Editing a nanobody against a serine hydrolase domain-containing protein

The target was a serine hydrolase domain-containing protein from leotiomyceta.

Target sequence: MDMLNPDDVDSAEREILQIAAEEGPFDGILGYSQGATLAAQVLIRYANENPFAAVDEMPFRFAVFINGATPGGLFALPDSEKPPQRVPLENIPEAALLFSVMKTTAGTTRLWPGRLSDGRGILTDGEVGMKLWNVDLDGIQIHVPTLHVRCLDDKSDYGEGLEKLCEPTLMSNYYHNNGHDFPRGNNELSTIAQLIRTTAERAL

Starting nanobody, numbered sequentially rather than by an antibody scheme: QVQLQESGGGLVQPGGSLRLSCAASGDNLLIIRSGWYRQSPGKQRELVATISLSGSIYHVYSVKGRFTISRENAKNAWYLQMNSLKPEDTGVYYCHANVQGEPSSWGQGTQVTVSS

Modelled complex:
């Protein structure tokens, strides 16, 4: 799945939500690396499409993000923003961050860097925008219990942006030393398993 | 288990300042994220500000520019400097921490009252 292809992202998000509707209810969702980022995007999308849904009405009542990154969000450009101001990539750190977070080169997407009238940087094709969710602009976006498993020494660790979007009072954290790889020690796995259990218990 | 202790609350006139402090105690602490929440009468507890281990700061819009969060990692302490206080800032202020390997932790709360 190409995380900078809007059609791939939309299809993946809809497919996960359809599975939850048809095969659920599920207690939680666990994602690893790009899968963690996609899990966050699914939760945010559902909450925005269903703004009055209670926590027990969410398709997943808790989440575990292992080596995740700041989630992106698709949106239709309002007519008042068309065409968005086109700017060089170097002048939109949000767009450059999207390429780094999504581990995709700019040459493999139809999107180009733009800026909205409120100053927000995006990637866009002129009709659809892709943004990074940003707690300073968007506030807390994930209100279910979460567990964040990260490695701070990993230069590809973009998990802080995801953590900042999640309700801190419902959050647990485990920082490990295995780089972008999955934690492997018996004590580490035991601790992470207990934190998953605790996170799930908070969703009851 | 981590224990958090607030201090620095009190009564102050509108336009005044207060500095809240939170000290964390416990064995082998790694504090991932430090924060301040407040609860106004008749309202739910709300986030005021956070500061991460890396020093990344967030303030809720209503206090941005007036409140400043900071942390002293060596002391397991963090602070909320509150300037230009308004009556709507009145409430109980709670420190909060995300600590590695544990559920999130709360202080007992300290009262802040902004009144003439």
């Amino acid at each position: 799945m190409d995380m900078l292809n809007p059609d791939d992202v939309d299809s993946a998000e809809r497919e996960i939500l359809q599975i939850a509707a048809e095969e659920g209810p599920f207690d939680g969702i666990l994602g690893y690396s790009q899968g963690a980022t996609l899990a966050a995007q699914v939760l945010i999308r559902y909450a925005n499409e269903n703004p009055f849904a209670a926590v027990d009405e969410m398709p997943f009542r808790f989440a575990v993000f292992i080596n995740g990154a700041t989630p992106g969000g698709l949106f239709a450009l309002p007519d008042s923003e068309k065409p968005p101001q086109r700017v060089p990539l170097e002048n939109i750190p949000e767009a450059a961050l999207l390429f780094s977070v999504m581990k995709t080169t700019a040459g493999t997407t139809r999107l180009w860097p733009g800026r909205l009238s409120d100053g927000r940087g995006i990637l866009t094709d002129g009709e659809v925008g892709m943004k990074l969710w940003n707690v300073d602009l968007d506030g807390i976006q994930i209100h279910v219990p979460t567990l964040h498993v990260r490695c701070l020494d990993d230069k590809s660790d973009y998990g802080e942006g995801l953590e900042k979007l999640c309700e801190p009072t419902l959050m647990s954290n485990y920082y490990h030393n295995n780089g972008h790889d999955f934690p492997r020690g018996n004590n580490e796995l035991s601790t992470i398993a207990q934190l998953i259990r605790t996170t799930a218990e908070r969703a009851l | 288990q981590v224990q958090l202790q607030e201090s620095g609350g009190g009564l102050v006139q509108p336009g005044g300042s207060l500095r809240l402090s939170c000290a964390a105690s416990g064995d082998n602490l790694l504090i991932i994220r430090s924060g301040w929440y407040r609860q106004s009468p008749g309202k739910q507890r709300e986030l005021v500000a956070t500061i991460s281990l890396s020093g990344s700061i967030y303030h809720v819009y209503s206090v941005k520019g007036r409140f400043t969060i900071s942390r002293e990692n060596a002391k397991n302490a963090w602070y909320l400097q509150m300037n230009s206080l308004k009556p709507e800032d009145t409430g109980v202020y709670y420190c909060h921490a995300n600590v590695q390997g544990e559920p999130s932790s709360w202080g007992q709360g300290t009262q802040v009252t902004v009144s003439s």

All structures and outcomes below were predicted rather than measured, and real binding may differ.

Design 1. The predicted consequence of Q100D was roughly preserved binding. In the binder's CDR3, Gln100 lay against target Tyr174 and Tyr175 and hydrogen bonded to the Tyr175 backbone. The shorter aspartate kept the bond but gave up the packing, which suggested that the packing was dispensable in this setting. The starting design was retained.

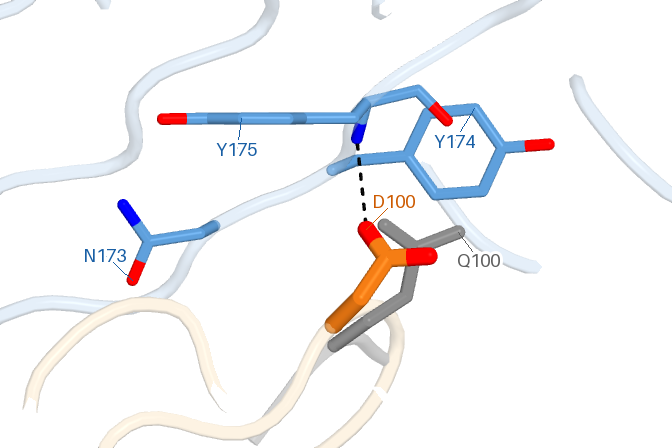
Q100D beside target Asn173, Tyr174 and Tyr175, with the old side chain gray, the new one orange and target residues blue. The close-ups each come from a single predicted structure, whose polar contacts are dashed; the description keeps to bonds found in a majority of the models.

Design 2. Carrying N98A, the nanobody was expected to bind more weakly than the best design so far. Asn98 in CDR3 had hydrogen bonded to the target backbone at Pro168 and Met171. The methyl group of alanine cannot make such bonds, which may explain why no reliable binding arrangement emerged. The edit was dropped.

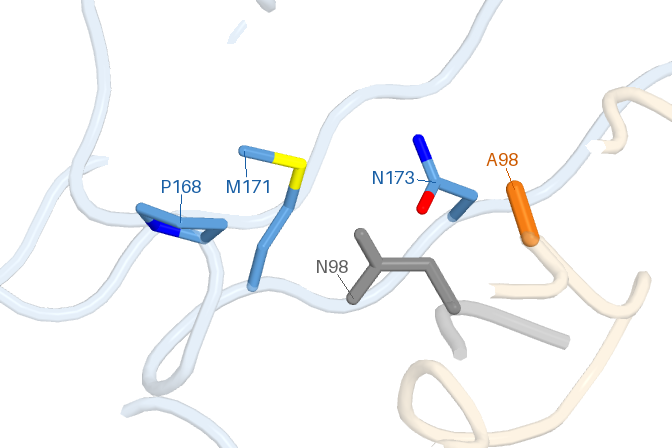
N98A with target Pro168, Met171 and Asn173.

Design 3. Our model estimated that G101A greatly boosted binding. Gly101 in CDR3 made a main-chain hydrogen bond to the backbone of target Asn173. Alanine preserved it and also rested against target Tyr174, so the gain probably came from adding nonpolar contact without disturbing the backbone pairing. G101A was carried forward.

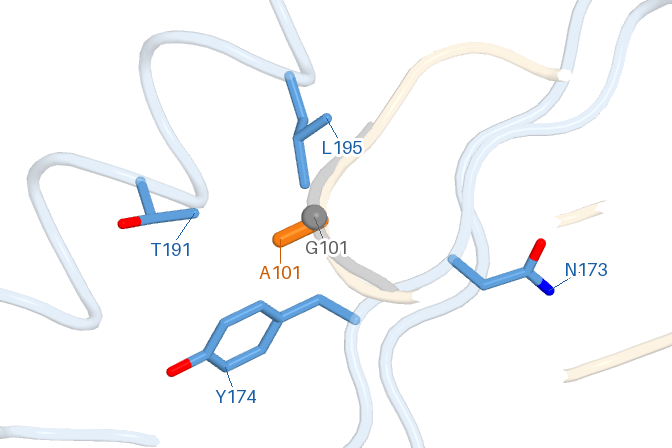
G101A among target Asn173, Tyr174, Thr191 and Leu195.

Design 4. The N98Y variant, set against the best design so far, was predicted to be a far weaker binder. It could not be placed on the target with confidence, leaving its contacts unknown. A bulky ring was presumably a poor substitute for the compact amide that had bonded to the backbone of target Pro168 and Met171. Asn98 stayed.

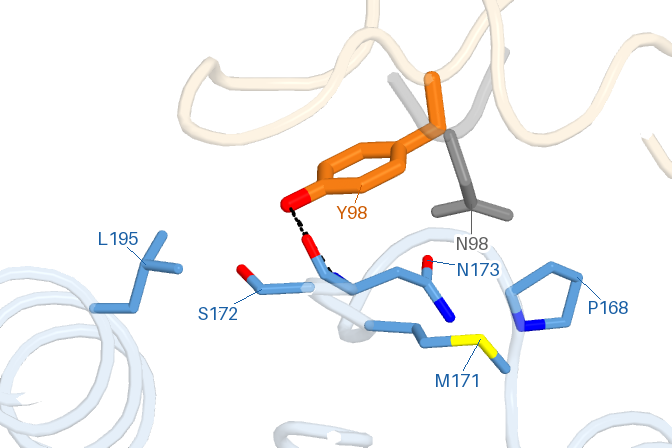
N98Y near target Pro168, Met171, Ser172 and Asn173.

Design 5. The computed consequence of R33K was greatly weakened binding. Arg33 in CDR1 had leaned on target Pro168, whereas the lysine variant had no dependable pose. Both residues are positive, so charge alone was apparently insufficient here, although the modest original contact did not explain so large a loss. The edit was discarded.

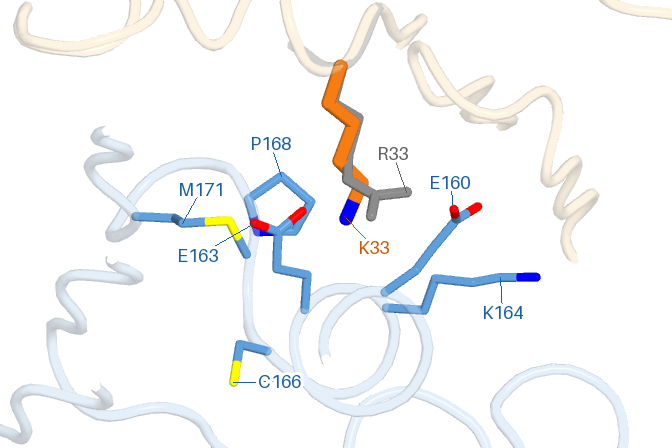
R33K laid onto the earlier design's pose, with target Glu160, Glu163, Lys164 and Pro168.

Design 6. With S54R, the nanobody was expected to bind more strongly than the best design so far. Ser54 in CDR2 had hydrogen bonded to target Glu160. Arginine lay along that glutamate, formed a salt bridge with it, and reached the target backbone at Leu152 and Asp154 with hydrogen bonds. These additions seemingly outweighed the nearby positive charge of target Arg150. S54R was kept alongside G101A.

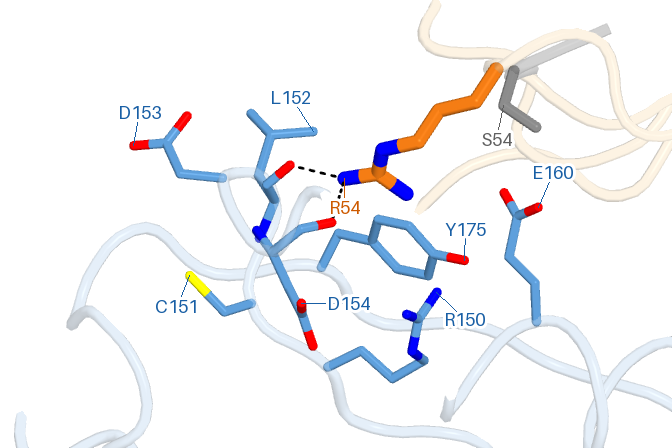
S54R with target Arg150, Leu152, Asp154 and Glu160.

Design 7. The model estimated that N98G sharply diminished binding. Glycine removed the CDR3 side chain that bonded to the backbone of target Pro168 and Met171, and the complex became uncertain. Since alanine, tyrosine and glycine had all fared poorly, the likeliest common cause was loss of the asparagine amide. The binder kept Asn98.

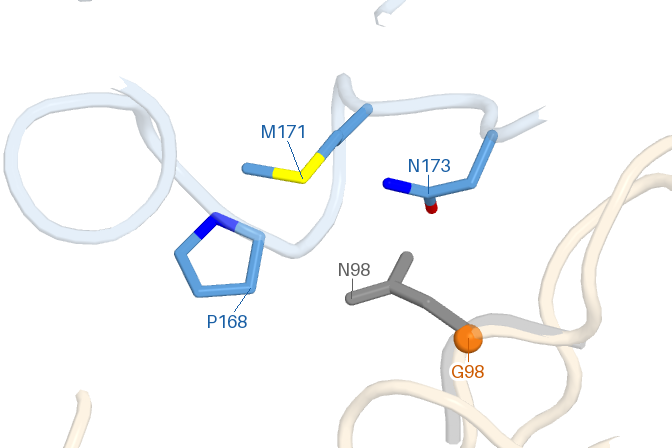
N98G superimposed on the earlier design's pose, beside target Pro168, Met171 and Asn173.

Design 8. Compared with the best design so far, the V99Q variant was a weaker binder in the prediction. Valine and glutamine at this CDR3 position both merely grazed target Asn173. Elsewhere, binder Arg33 gained salt bridges to target Glu160 and Glu163, while binder Gln100 lost its packing against target Tyr175. These mixed changes offered no clear explanation, and the edit was set aside.

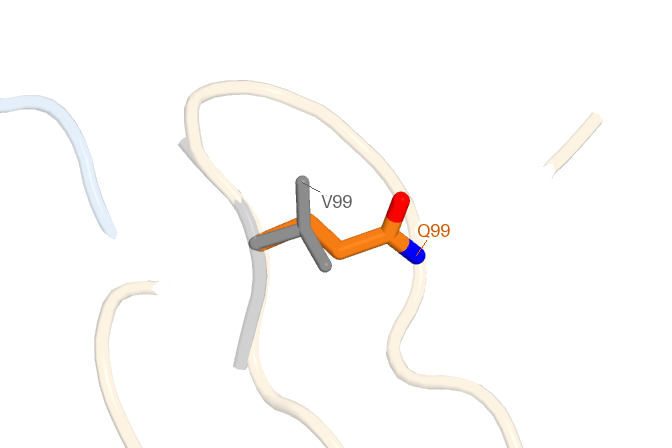
V99Q, with no target residue close enough to be drawn.

Design 9. The modelled result of S104G was essentially unchanged binding. Ser104 in CDR3 had hydrogen bonded to the backbone of target Thr169, whereas glycine only brushed target Arg202. The bond therefore seemed to contribute little, as can happen when water is an equally good partner. The serine was retained.

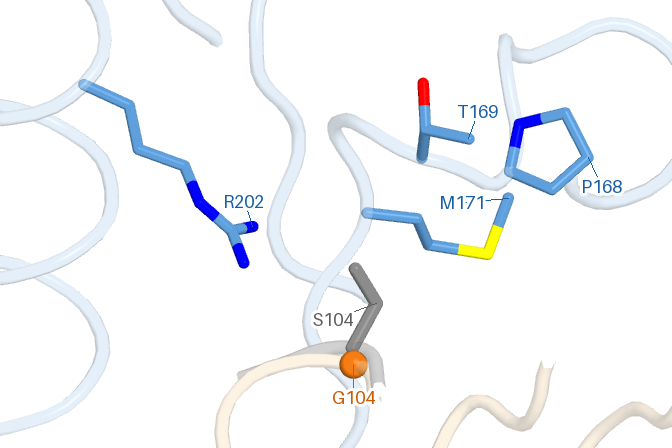
S104G near target Pro168, Thr169 and Arg202.

Design 10. Carrying Q100T, the nanobody was predicted to bind far more weakly than the best design so far. Threonine kept the hydrogen bond to the backbone of target Tyr175 but lost the packing against Tyr174 and Tyr175. Aspartate had done the same without penalty, so those contacts alone did not explain the result. Threonine's branching next to the backbone may have strained CDR3, or the edits adopted since may have changed what the position tolerated. Gln100 remained.

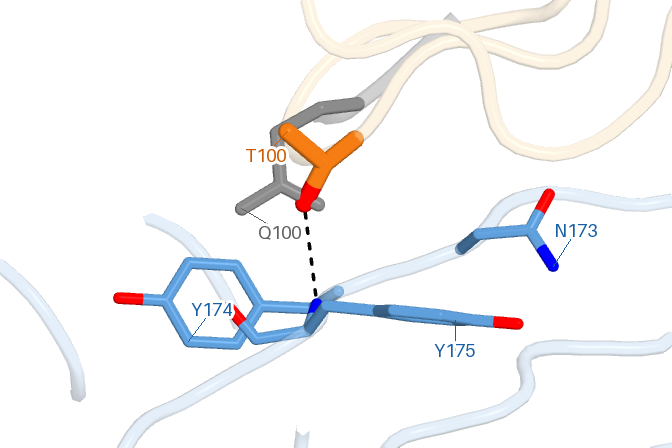
Q100T beside target Asn173, Tyr174 and Tyr175.

Design 11. Our model estimated that T50V reduced binding. This CDR2 edit exchanged a hydroxyl for a methyl group, and both residues made only glancing contact with target Pro168. Binder Arg33 even gained packing against target Lys164 and Met171, so the contacts left the loss unexplained. The edit was not kept.

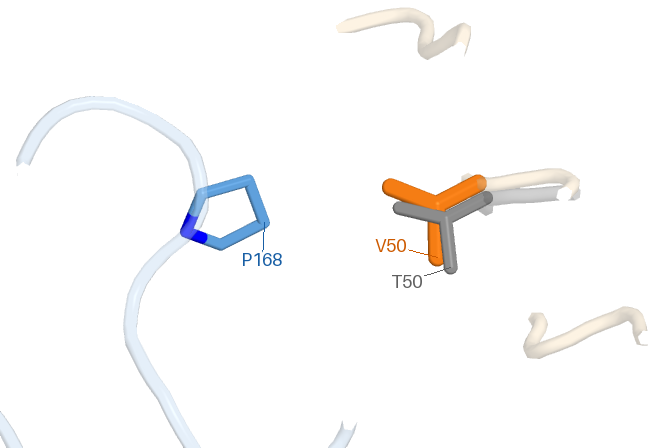
T50V with target Pro168.

Design 12. The S56T variant was computed to be a much weaker binder than the best design so far. Ser56 in CDR2 had by this stage been hydrogen bonding to target Lys164. Threonine bonded to target Glu160 instead and pressed against both residues, while target Tyr175 gained packing from binder Leu53 and lost it from Gln100. The extra methyl group may have crowded a closely fitted site. Ser56 was retained.

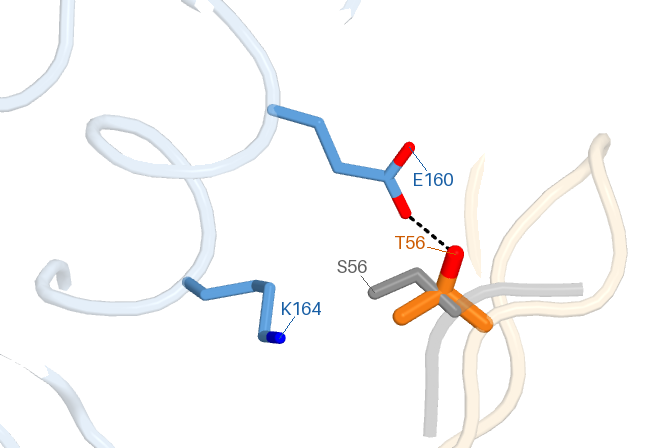
S56T with target Glu160 and Lys164.

Design 13. The predicted consequence of R33W was strengthened binding. Arg33 in CDR1 now only skimmed target Glu163, Lys164 and Pro168. Tryptophan settled against target Glu160, Glu163, Lys164 and Met171 and hydrogen bonded to Glu163. Its broad ring probably suited the methionine and the nonpolar stems of the charged side chains, while its NH offered a polar partner. Although binder Asn98 lost its bond to the target Met171 backbone, R33W was carried forward with G101A and S54R.

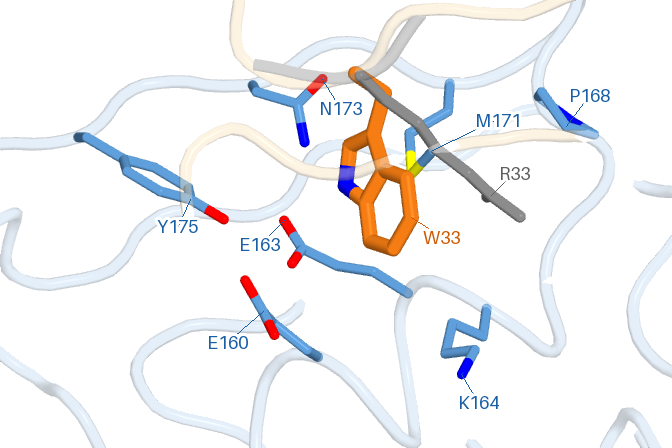
R33W among target Glu160, Glu163, Lys164 and Met171.

Design 14. With S56D, the nanobody was expected to be far weaker at binding than the best design so far. Aspartate replaced serine's hydrogen bond to target Lys164 with a salt bridge, but it also brought negative charge close to target Glu160, and the backbone of binder Ile57 lost its bond to Lys164. These costs plausibly exceeded the value of the new ion pair. The edit was dropped.

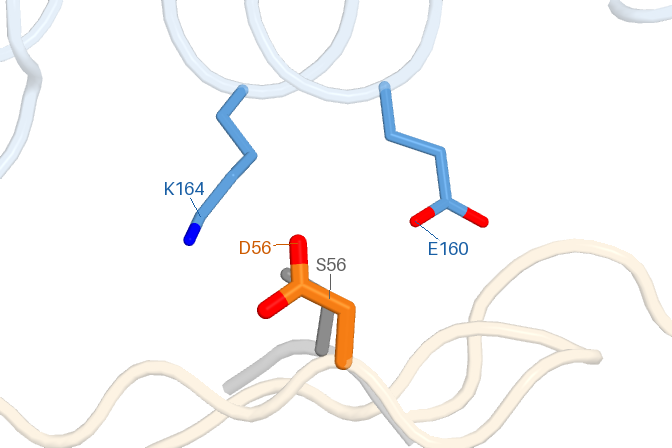
S56D beside target Glu160 and Lys164.

Design 15. The model estimated that I32F greatly diminished binding. Ile32 in CDR1 nestled against target Asn173 and Tyr175. Phenylalanine still met Tyr175 but traded Asn173 for target Leu152 and Glu160. Its larger, rigid ring may have fitted this surface less well despite reaching farther across it. Ile32 stayed.

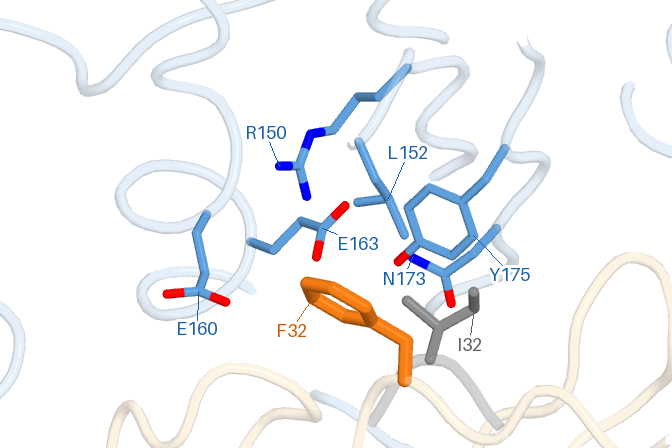
I32F with target Leu152, Glu160, Asn173 and Tyr175.

Design 16. The L30R variant, set against the best design so far, was predicted to be a roughly equivalent binder. Leu30 in CDR1 scarcely reached target Leu152, whereas arginine hydrogen bonded to the backbone of target Tyr175. The cost of ordering a long, well-hydrated side chain may have cancelled the benefit. The edit was not adopted.

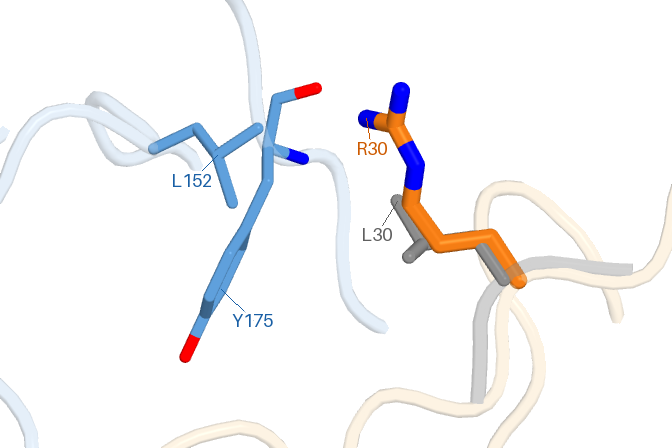
L30R near target Leu152 and Tyr175.

Design 17. The computed effect of V99I was to leave binding about the same. Like valine, isoleucine made only marginal contact with target Asn173. Together with the loss from glutamine, this suggested a preference for a branched nonpolar residue, perhaps to support the shape of CDR3. Val99 was retained.

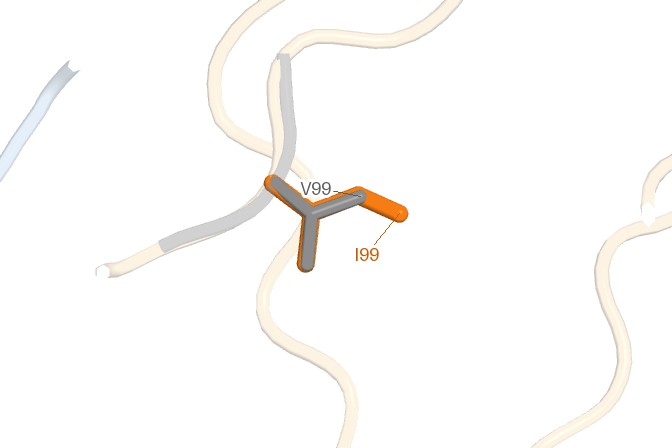
V99I, with no target residue near enough to appear.

Design 18. Carrying S56R, the nanobody was predicted to bind much more weakly than the best design so far. Arginine lay against target Glu160, but the hydrogen bonds to target Lys164 from binder position 56 and the Ile57 backbone disappeared. Binder Arg54 also lost its bond to the target Asp154 backbone while gaining packing against Leu152. Neutral, negative and positive replacements had all been costly, pointing to serine's small size and its hydrogen bond as the likely requirements. The edit was discarded.

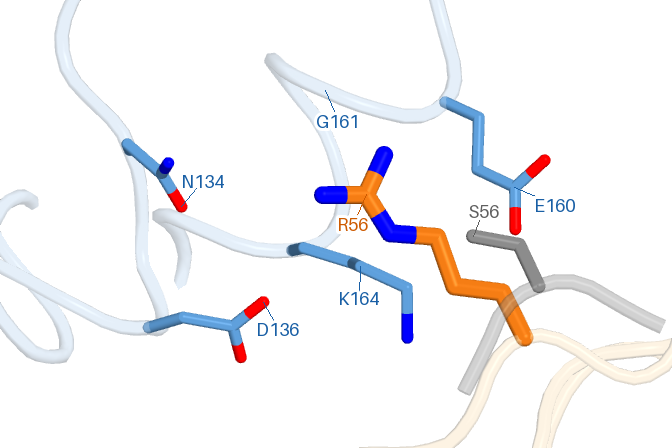
S56R with target Asp136, Glu160 and Lys164.

The best design overall was design 13, which combined R33W, S54R and G101A. It had a confidently modelled interface and was predicted to bind far more strongly than the starting nanobody.

Final sequence: QVQLQESGGGLVQPGGSLRLSCAASGDNLLIIWSGWYRQSPGKQRELVATISLRGSIYHVYSVKGRFTISRENAKNAWYLQMNSLKPEDTGVYYCHANVQAEPSSWGQGTQVTVSS

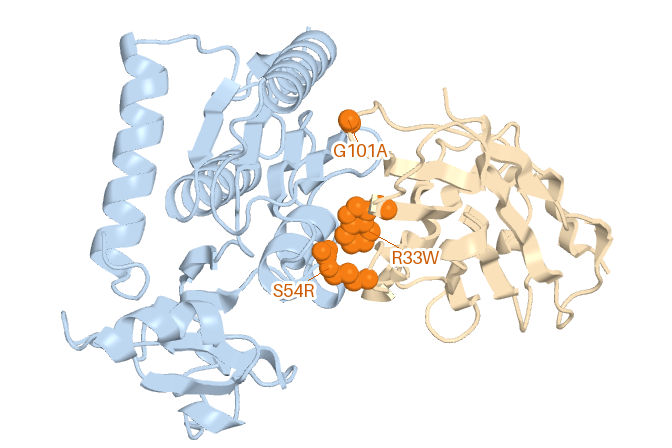
The whole final complex, with the target pale blue, the binder pale orange and the side chains changed by R33W, S54R and G101A as orange spheres.

Along the target stretch from Pro168 to Tyr175, the predictions favored a CDR3 that hydrogen bonded to the backbone. This meant asparagine at binder position 98, and alanine at 101 to add contact with target Tyr174. Glutamine served at 100, as did aspartate in the starting design, and 99 accepted valine or isoleucine. From CDR1, the aliphatic Ile32 covered target Asn173 and Tyr175.

Around the target helix bearing Glu160, Glu163 and Lys164, the predictions favored a broad ring with a hydrogen bond donor, tryptophan, at binder position 33 and a small serine at 56. At 54 they favored the long reach of arginine, which in the final complex kept its bonds to the backbone of target Leu152 and Asp154 but no longer showed the Glu160 salt bridge. Binder Tyr37, His96 and Trp106 met the target loop from Glu167 to Thr169, and binder Tyr58 met target Val135 and Asp136, although none of these was varied.

The predictions argued against replacing binder Asn98 or enlarging Ser56, and against phenylalanine at 32, lysine at 33, valine at 50, glutamine at 99 and threonine at 100. Gaining a hydrogen bond at 30 or losing one at 104 made little difference. A new contact was thus no guarantee of better predicted binding, and its worth appeared to depend on how well the side chain fitted among its neighbors.